# Mutating a nanobody against a Prevotella DUF3127 protein

The starting design is a nanobody (VHH) modelled against a DUF3127 domain-containing protein from Prevotella, possibly just one domain of it. All structures and outcomes here are computed, and none comes from an experiment.

Target: MNNIFKITGLGEIRQYTNQKGITSHCRDIQLQQLGGKFADRFTSTLFDAEAERELEVGALVAAQLYFYTTEYNDKVFQNVSISEIQTIN

Starting nanobody: QVKLEESGGGLVQAGGSLRLSCAASGSLRGFLDVGWFRQAPGKEREFVADIKITSGSTYYADSVKGRFTIYRDNYKNTVYLQMNSLKPEDTAVYYCNADYYGVPPAYWGQGTQVTVSS

The predicted pose of the binder on its target:
């Protein structure tokens, strides 16, 4: 999904160490499509340079979202990744 | 279920180059990172390189920095390892590995042999 979103939430920059022992920076983000307070909302995580980008709640971004599922312990999880994100203005 | 297939291994002279490919049977965009490990006979599997799929950030073992470059082609669902200035010490089976964010298990390919002759 390529669209324009409003940032509605931002977490603190934190560290994440993967199963390979590689540590990176990450930051949780919440996005809402344009179209008012009932427009669809999404949550995801930014990594490294994207997590450290100057972003603020209320700003508009152009972003590419990818939706996928994972399975663990017979439970299916719906996931969203952000492959590209850029501020508008 | 996504599967990983390595290719591009072979026999090469010291100082030469090879490019390994790790092709995914599905989209790479779901993975947090894809990387390479290698295992020489009688040794433990060791980390070589990794790329974060969304950010493009790259990570290298000290032994390969400046000689190896990892990069992705999201259109082809493939991660590449360009190996330059190869040494006999680089001889190993090279394995592709992929992880999702926060969810085990990791995914492994079957491996591709790289042999560097002196």
């Amino acid at each position: 999904m390529n669209n324009i979103f409003k940032i509605t939430g931002l977490g603190e920059i934190r560290q994440y160490t993967n199963q390979k022992g590689i540590t990176s920076h990450c930051r949780d983000i919440q996005l809402q499509q344009l179209g008012g307070k009932f427009a669809d909302r999404f949550t995801s995580t930014l990594f490294d340079a994207e997590a450290e980008r100057e972003l603020e709640v209320g700003a508009l971004v152009a972003a590419q979202l990818y939706f996928y599922t994972t399975e663990y312990n017979d439970k299916v999880f719906q996931n969203v990744s952000i492959s590209e994100i850029q501020t508008i203005n | 279920q996504v599967k990983l297939e390595e290719s591009g291994g072979g026999l090469v002279q010291a100082g030469g180059s090879l490019r390994l490919s790790c092709a995914a049977s599905g989209s790479l965009r779901g993975f947090l990172d894809v990387g390479w490990f290698r295992q020489a006979p009688g040794k433990e599997r060791e980390f070589v390189a990794d790329i974060k799929i969304t950010s493009g950030s790259t990570y290298y073992a000290d032994s390969v920095k400046g000689r190896f470059t990892i990069y992705r082609d999201n259109y082809k669902n493939t991660v590449y390892l360009q190996m330059n200035s190869l040494k006999p010490e680089d001889t190993a089976v090279y394995y592709c590995n992929a992880d999702y964010y926060g969810v085990p298990p990791a995914y492994w390919g079957q491996g591709t042999q790289v042999t560097v002759s002196s």

Numbering runs sequentially along each chain rather than by an antibody scheme. The nanobody's CDR1 lies against target Y16, F47, Y66 and Y68, while CDR2 reaches I22, D48 and S83. CDR3 meets R14 and several aromatic strand residues. The target's loop residue K20 sits among binder D33, F37, D50, N97 and D99.

Each trial mutates the reference, meaning the best design so far.

## S to M at position 27

Q: What does a longer side chain do here in CDR1?

A: The design ranks about the same. Methionine rests against target Y66 just as serine does, so its length apparently adds little. The reference stays.

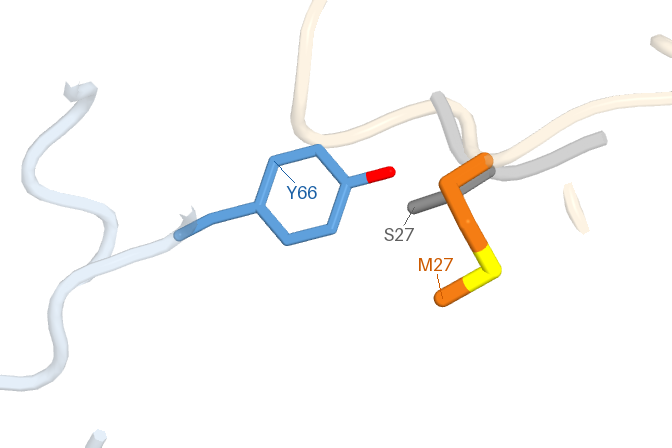
S to M at position 27 beside Y66, with the old side chain gray, the new one orange and target residues blue. The close-ups each come from a single predicted structure, whose polar contacts are dashed; some don't hold up in repeat predictions, and the text doesn't count them.

## L to V at position 32

Q: How does shortening this CDR1 residue turn out?

A: Predicted affinity is about level, and the reference stays. Leucine touches target Y16 and F47, whereas valine keeps only F47, which may be enough.

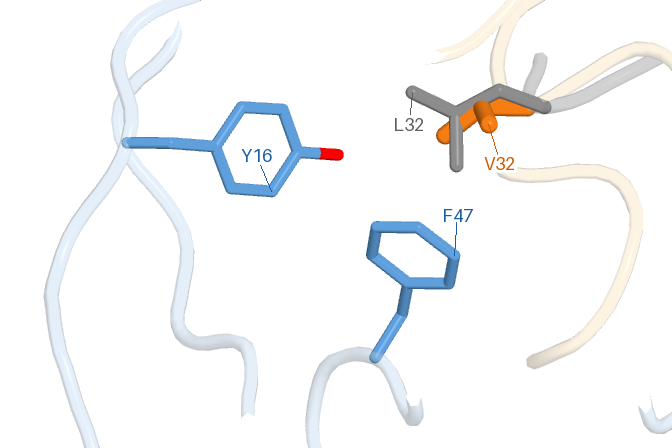
L to V at position 32, with target Y16 and F47.

## R to L at position 29

Q: What follows from removing this CDR1 charge?

A: The mutation is expected to help and is carried forward. Leucine keeps arginine's contact with target Y66 and adds a backbone hydrogen bond to S81. A compact nonpolar group may let the loop settle better against the strands.

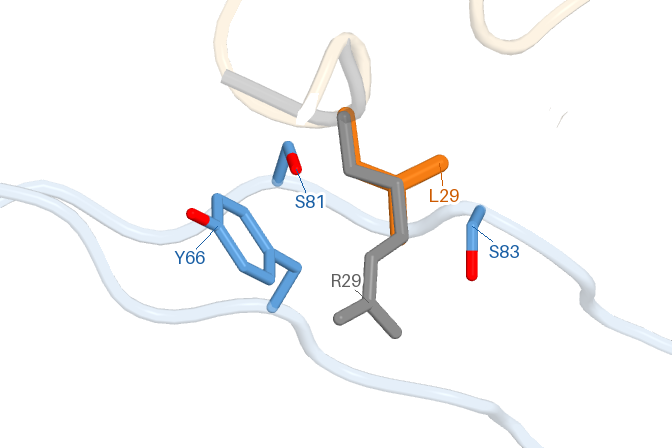
R to L at position 29, with target Y66, S81 and S83.

## S to A at position 55

Q: Does this CDR2 hydroxyl matter?

A: Alanine is superior by the score and joins the reference. Serine's hydrogen bond to target D48 gives way to contact with target F47. Covering an aromatic ring may be worth more than a bond that water can also supply.

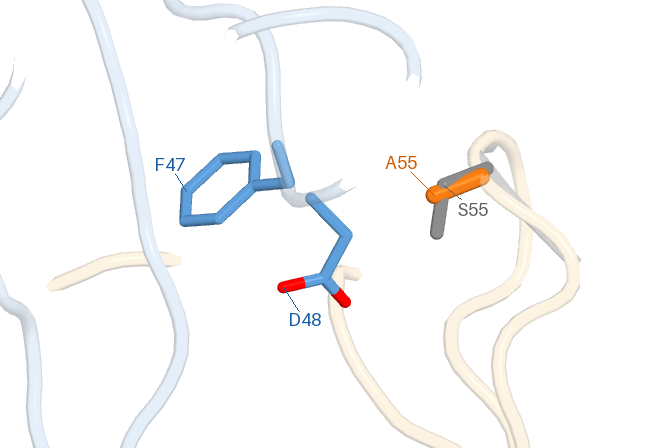
S to A at position 55, with target F47 and D48.

## D to T at position 99

Q: How does a neutral residue fare here in CDR3?

A: It ranks worse and is dropped. Aspartate forms a salt bridge with target K20, while threonine leans on Q19. New backbone hydrogen bonds to that loop do not compensate, so a small acid may suit this neighborhood better.

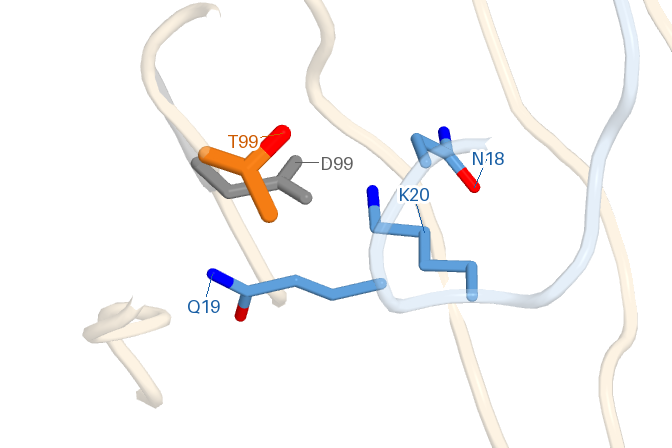
D to T at position 99, with target N18, Q19 and K20.

## A to I at position 106

Q: What comes of adding bulk late in CDR3?

A: Predicted affinity is higher, giving a new reference. Alanine only grazes target Q19, but isoleucine lies against both Q19 and K20. It probably covers the nonpolar stems of these side chains, although binder D50 and N97 lose some packing with K20.

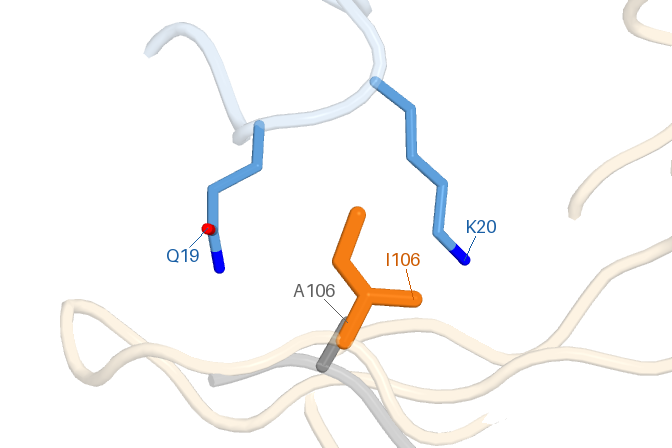
A to I at position 106, with target Q19 and K20.

## P to I at position 105

Q: What if this CDR3 proline becomes isoleucine?

A: The design is more likely to bind, by the model, and becomes the reference. Proline skims target Q19, isoleucine skims Q19 and Y72, and binder D99 loses its salt bridge to K20. These contacts do not explain the gain.

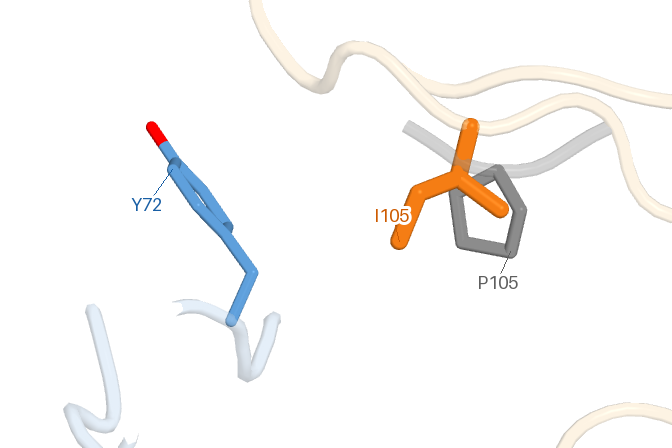
P to I at position 105, with target Y72.

## L to M at position 32

Q: Can a flexible chain stand in for this leucine?

A: Methionine is expected to hurt and is not kept. It gives up target Y16 and F47 and finds no stable partner. Binder S27 and L29 also leave target Y66 as binder F31 takes their place, suggesting that CDR1 shifts.

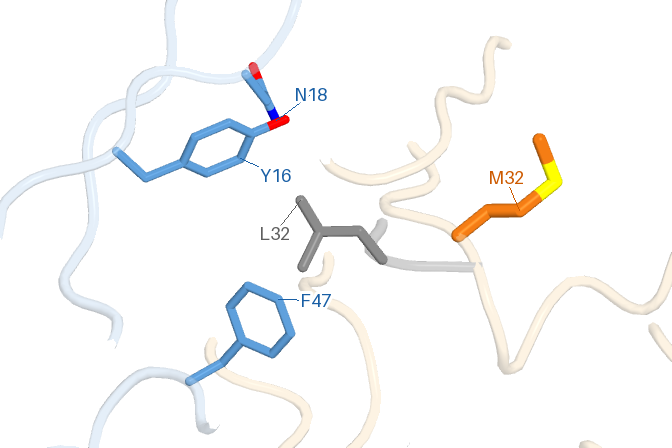
L to M at position 32, with target Y16, N18 and F47.

## L to F at position 32

Q: How does an aromatic ring fare in the same place?

A: It ranks far worse, so leucine stays. Phenylalanine likewise makes no lasting target contact, and binder L29 loses its hold on target Y66 and S81. The site seems unable to accommodate longer or bulkier side chains.

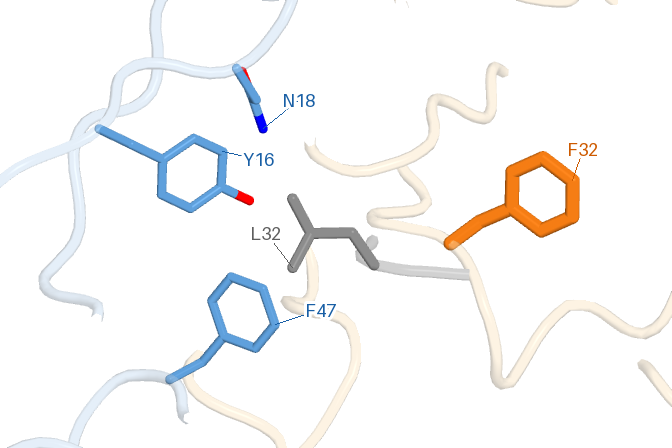
L to F at position 32, with target Y16, N18 and F47.

## L to T at position 32

Q: What about a small polar residue?

A: Predicted affinity hardly moves, and the reference stands. Like valine, threonine loses target Y16 but retains F47. A compact, branched shape appears to matter more here than being wholly nonpolar.

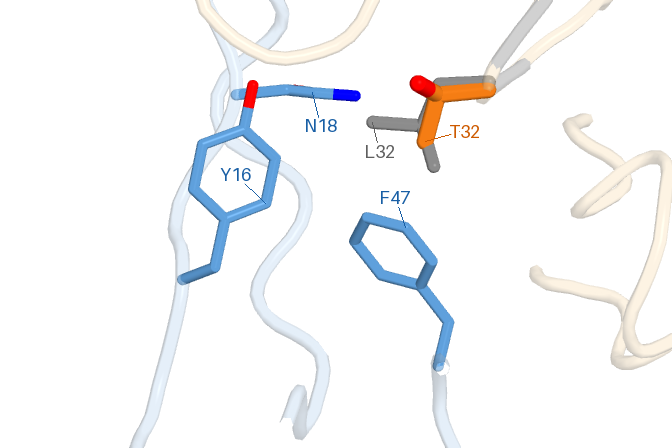
L to T at position 32, with target Y16, N18 and F47.

## P to K at position 104

Q: What does lysine do at this CDR3 position?

A: It is inferior by the score and is discarded. Proline sits against target Y72, while lysine contacts Q19 instead. Losing the fit between proline and the aromatic ring is a plausible cost.

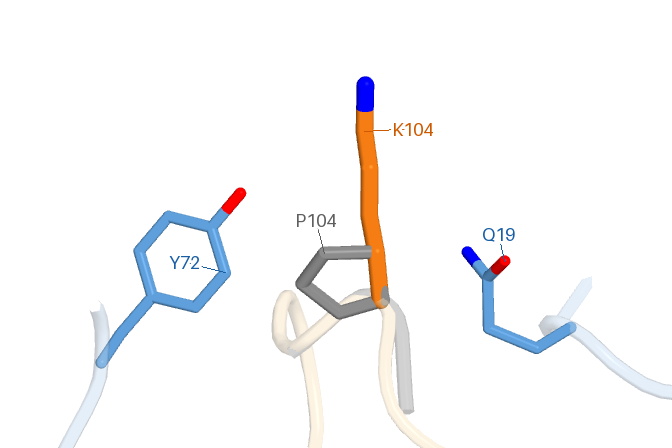
P to K at position 104, with target Q19 and Y72.

## Y to T at position 59

Q: How much does this CDR2 ring contribute?

A: The ranking is essentially unchanged, as is the reference. Tyrosine lies against target I22 and hydrogen-bonds to D48, whereas threonine merely brushes I22. Neither tyrosine contact seems essential.

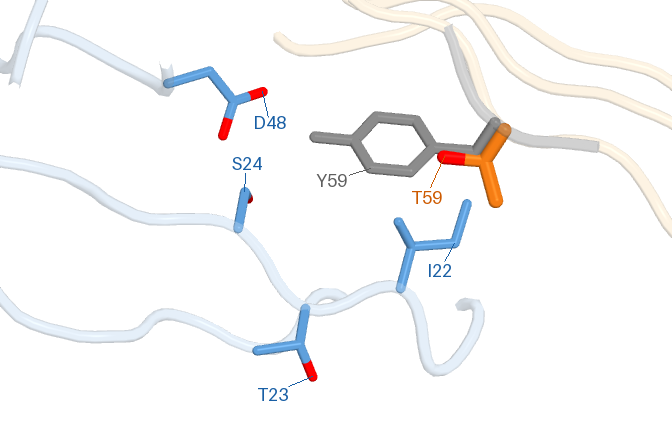
Y to T at position 59, with target I22, T23, S24 and D48.

## D to Y at position 99

Q: What happens with a large aromatic residue here?

A: Predicted affinity is far lower, and aspartate stays. In this reference it only brushes the target, while tyrosine contacts target Y16, N18 and Q19 and hydrogen-bonds to Y16. However, binder L32 and G102 both lose Y16, so the ring probably crowds its neighbors out.

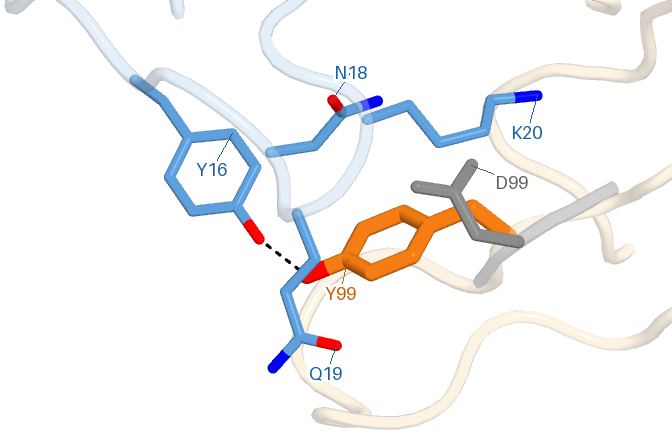
D to Y at position 99, with target Y16, N18, Q19 and K20.

## Y to H at position 59

Q: How does a smaller ring compare?

A: It is about equal by the score and is not adopted. Histidine keeps target I22 but loses the hydrogen bond to D48, again suggesting that this bond is dispensable.

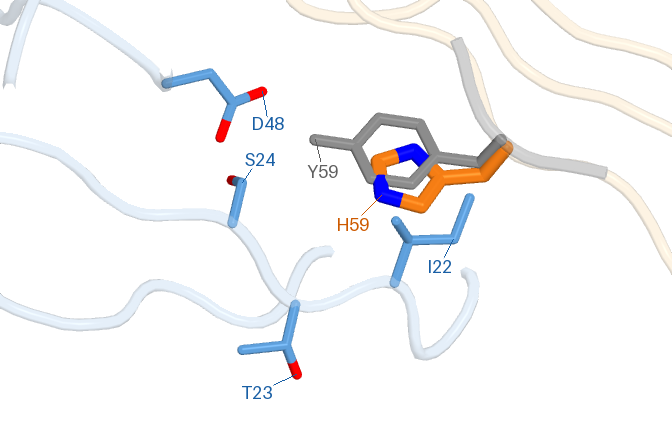
Y to H at position 59, with target I22, T23, S24 and D48.

## P to V at position 104

Q: Can a small nonpolar residue replace this proline?

A: The design is less likely to bind, by the model, so proline remains. Valine, like lysine, trades target Y72 for Q19. Since such different residues behave alike, proline's ring or backbone constraint probably matters.

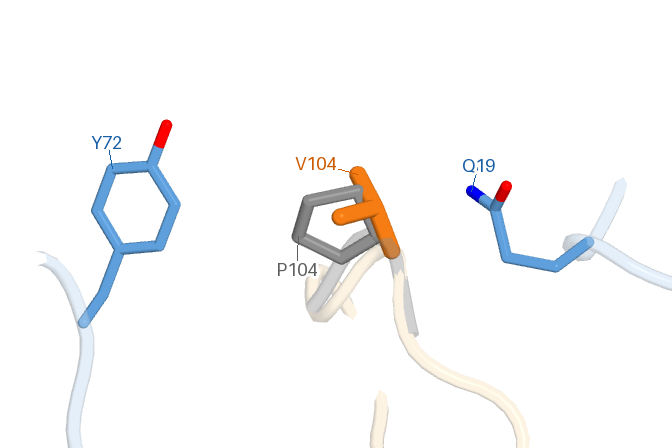
P to V at position 104, with target Q19 and Y72.

## G to E at position 35

Q: What does an acidic side chain do at the end of CDR1?

A: It is expected to hurt greatly and is rejected. Glycine lies just within reach of target K20, but with glutamate the model finds no reliable placement for the nanobody. There may be no room, although contacts cannot confirm this.

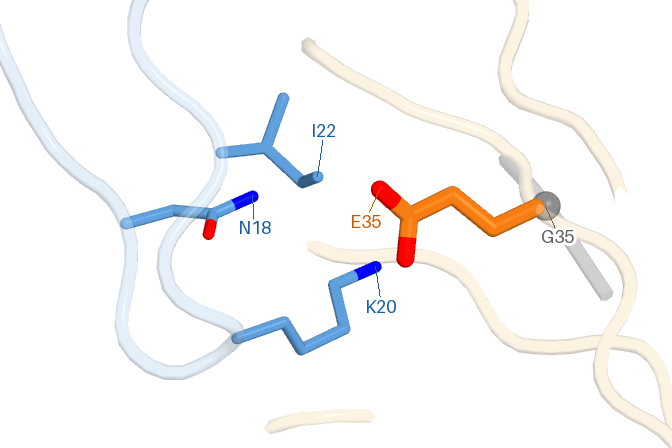
G to E at position 35, with target N18, K20 and I22.

## D to F at position 50

Q: What follows from making this CDR2 acid aromatic?

A: The design ranks worse, and the reference holds. Phenylalanine keeps target I22 but cannot form aspartate's salt bridge to K20. Binder F37 and F47 also lose their contacts with target K20 and I22 respectively, so both charge and size may contribute.

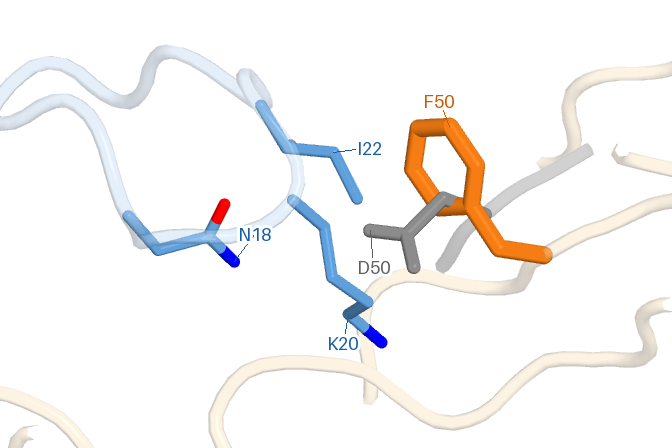
D to F at position 50, with target N18, K20 and I22.

## Y to L at position 100

Q: How does leucine compare with this CDR3 tyrosine?

A: Predicted affinity is lower, so tyrosine stays. It spans target Y68 and T70, while leucine reaches only T70, which binder V103 now loses. The broad ring probably covers these strands better.

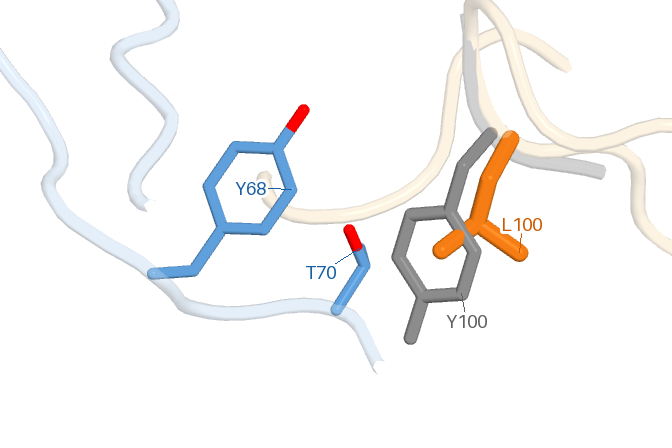
Y to L at position 100, with target Y68 and T70.

## The resulting design

The best design carries R to L at position 29, S to A at position 55, P to I at position 105 and A to I at position 106. It ranks far better than the start, and its predicted interface is moderately confident.

Final nanobody: QVKLEESGGGLVQAGGSLRLSCAASGSLLGFLDVGWFRQAPGKEREFVADIKITAGSTYYADSVKGRFTIYRDNYKNTVYLQMNSLKPEDTAVYYCNADYYGVPIIYWGQGTQVTVSS

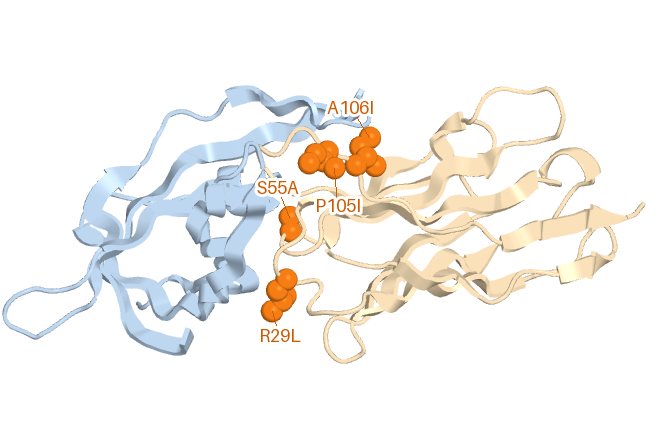
The final complex, with the target pale blue, the binder pale orange and the mutated side chains as orange spheres.

## What this target wants

On the target's strands, the predictions favor close, largely nonpolar packing: binder L29 on Y66, A55 on F47, Y100 on Y68 and P104 on Y72. Position 32 does best with a compact, branched residue that reaches target F47. Binder Y101 also contacts target R14, Y16, T45 and F47, but no trial tests it.

Around the target's K20 loop, the predictions favor aspartate at binder positions 50 and 99, glycine at 35 and isoleucine at 106. Isoleucine is also preferred at 105, for unclear reasons, while 27 and 59 tolerate the substitutions tried.

They argue against methionine or phenylalanine at 32, glutamate at 35, aromatic rings at 50 or 99, and giving up P104 or Y100. New contacts appear to be of little use when they displace those already holding the loops in place.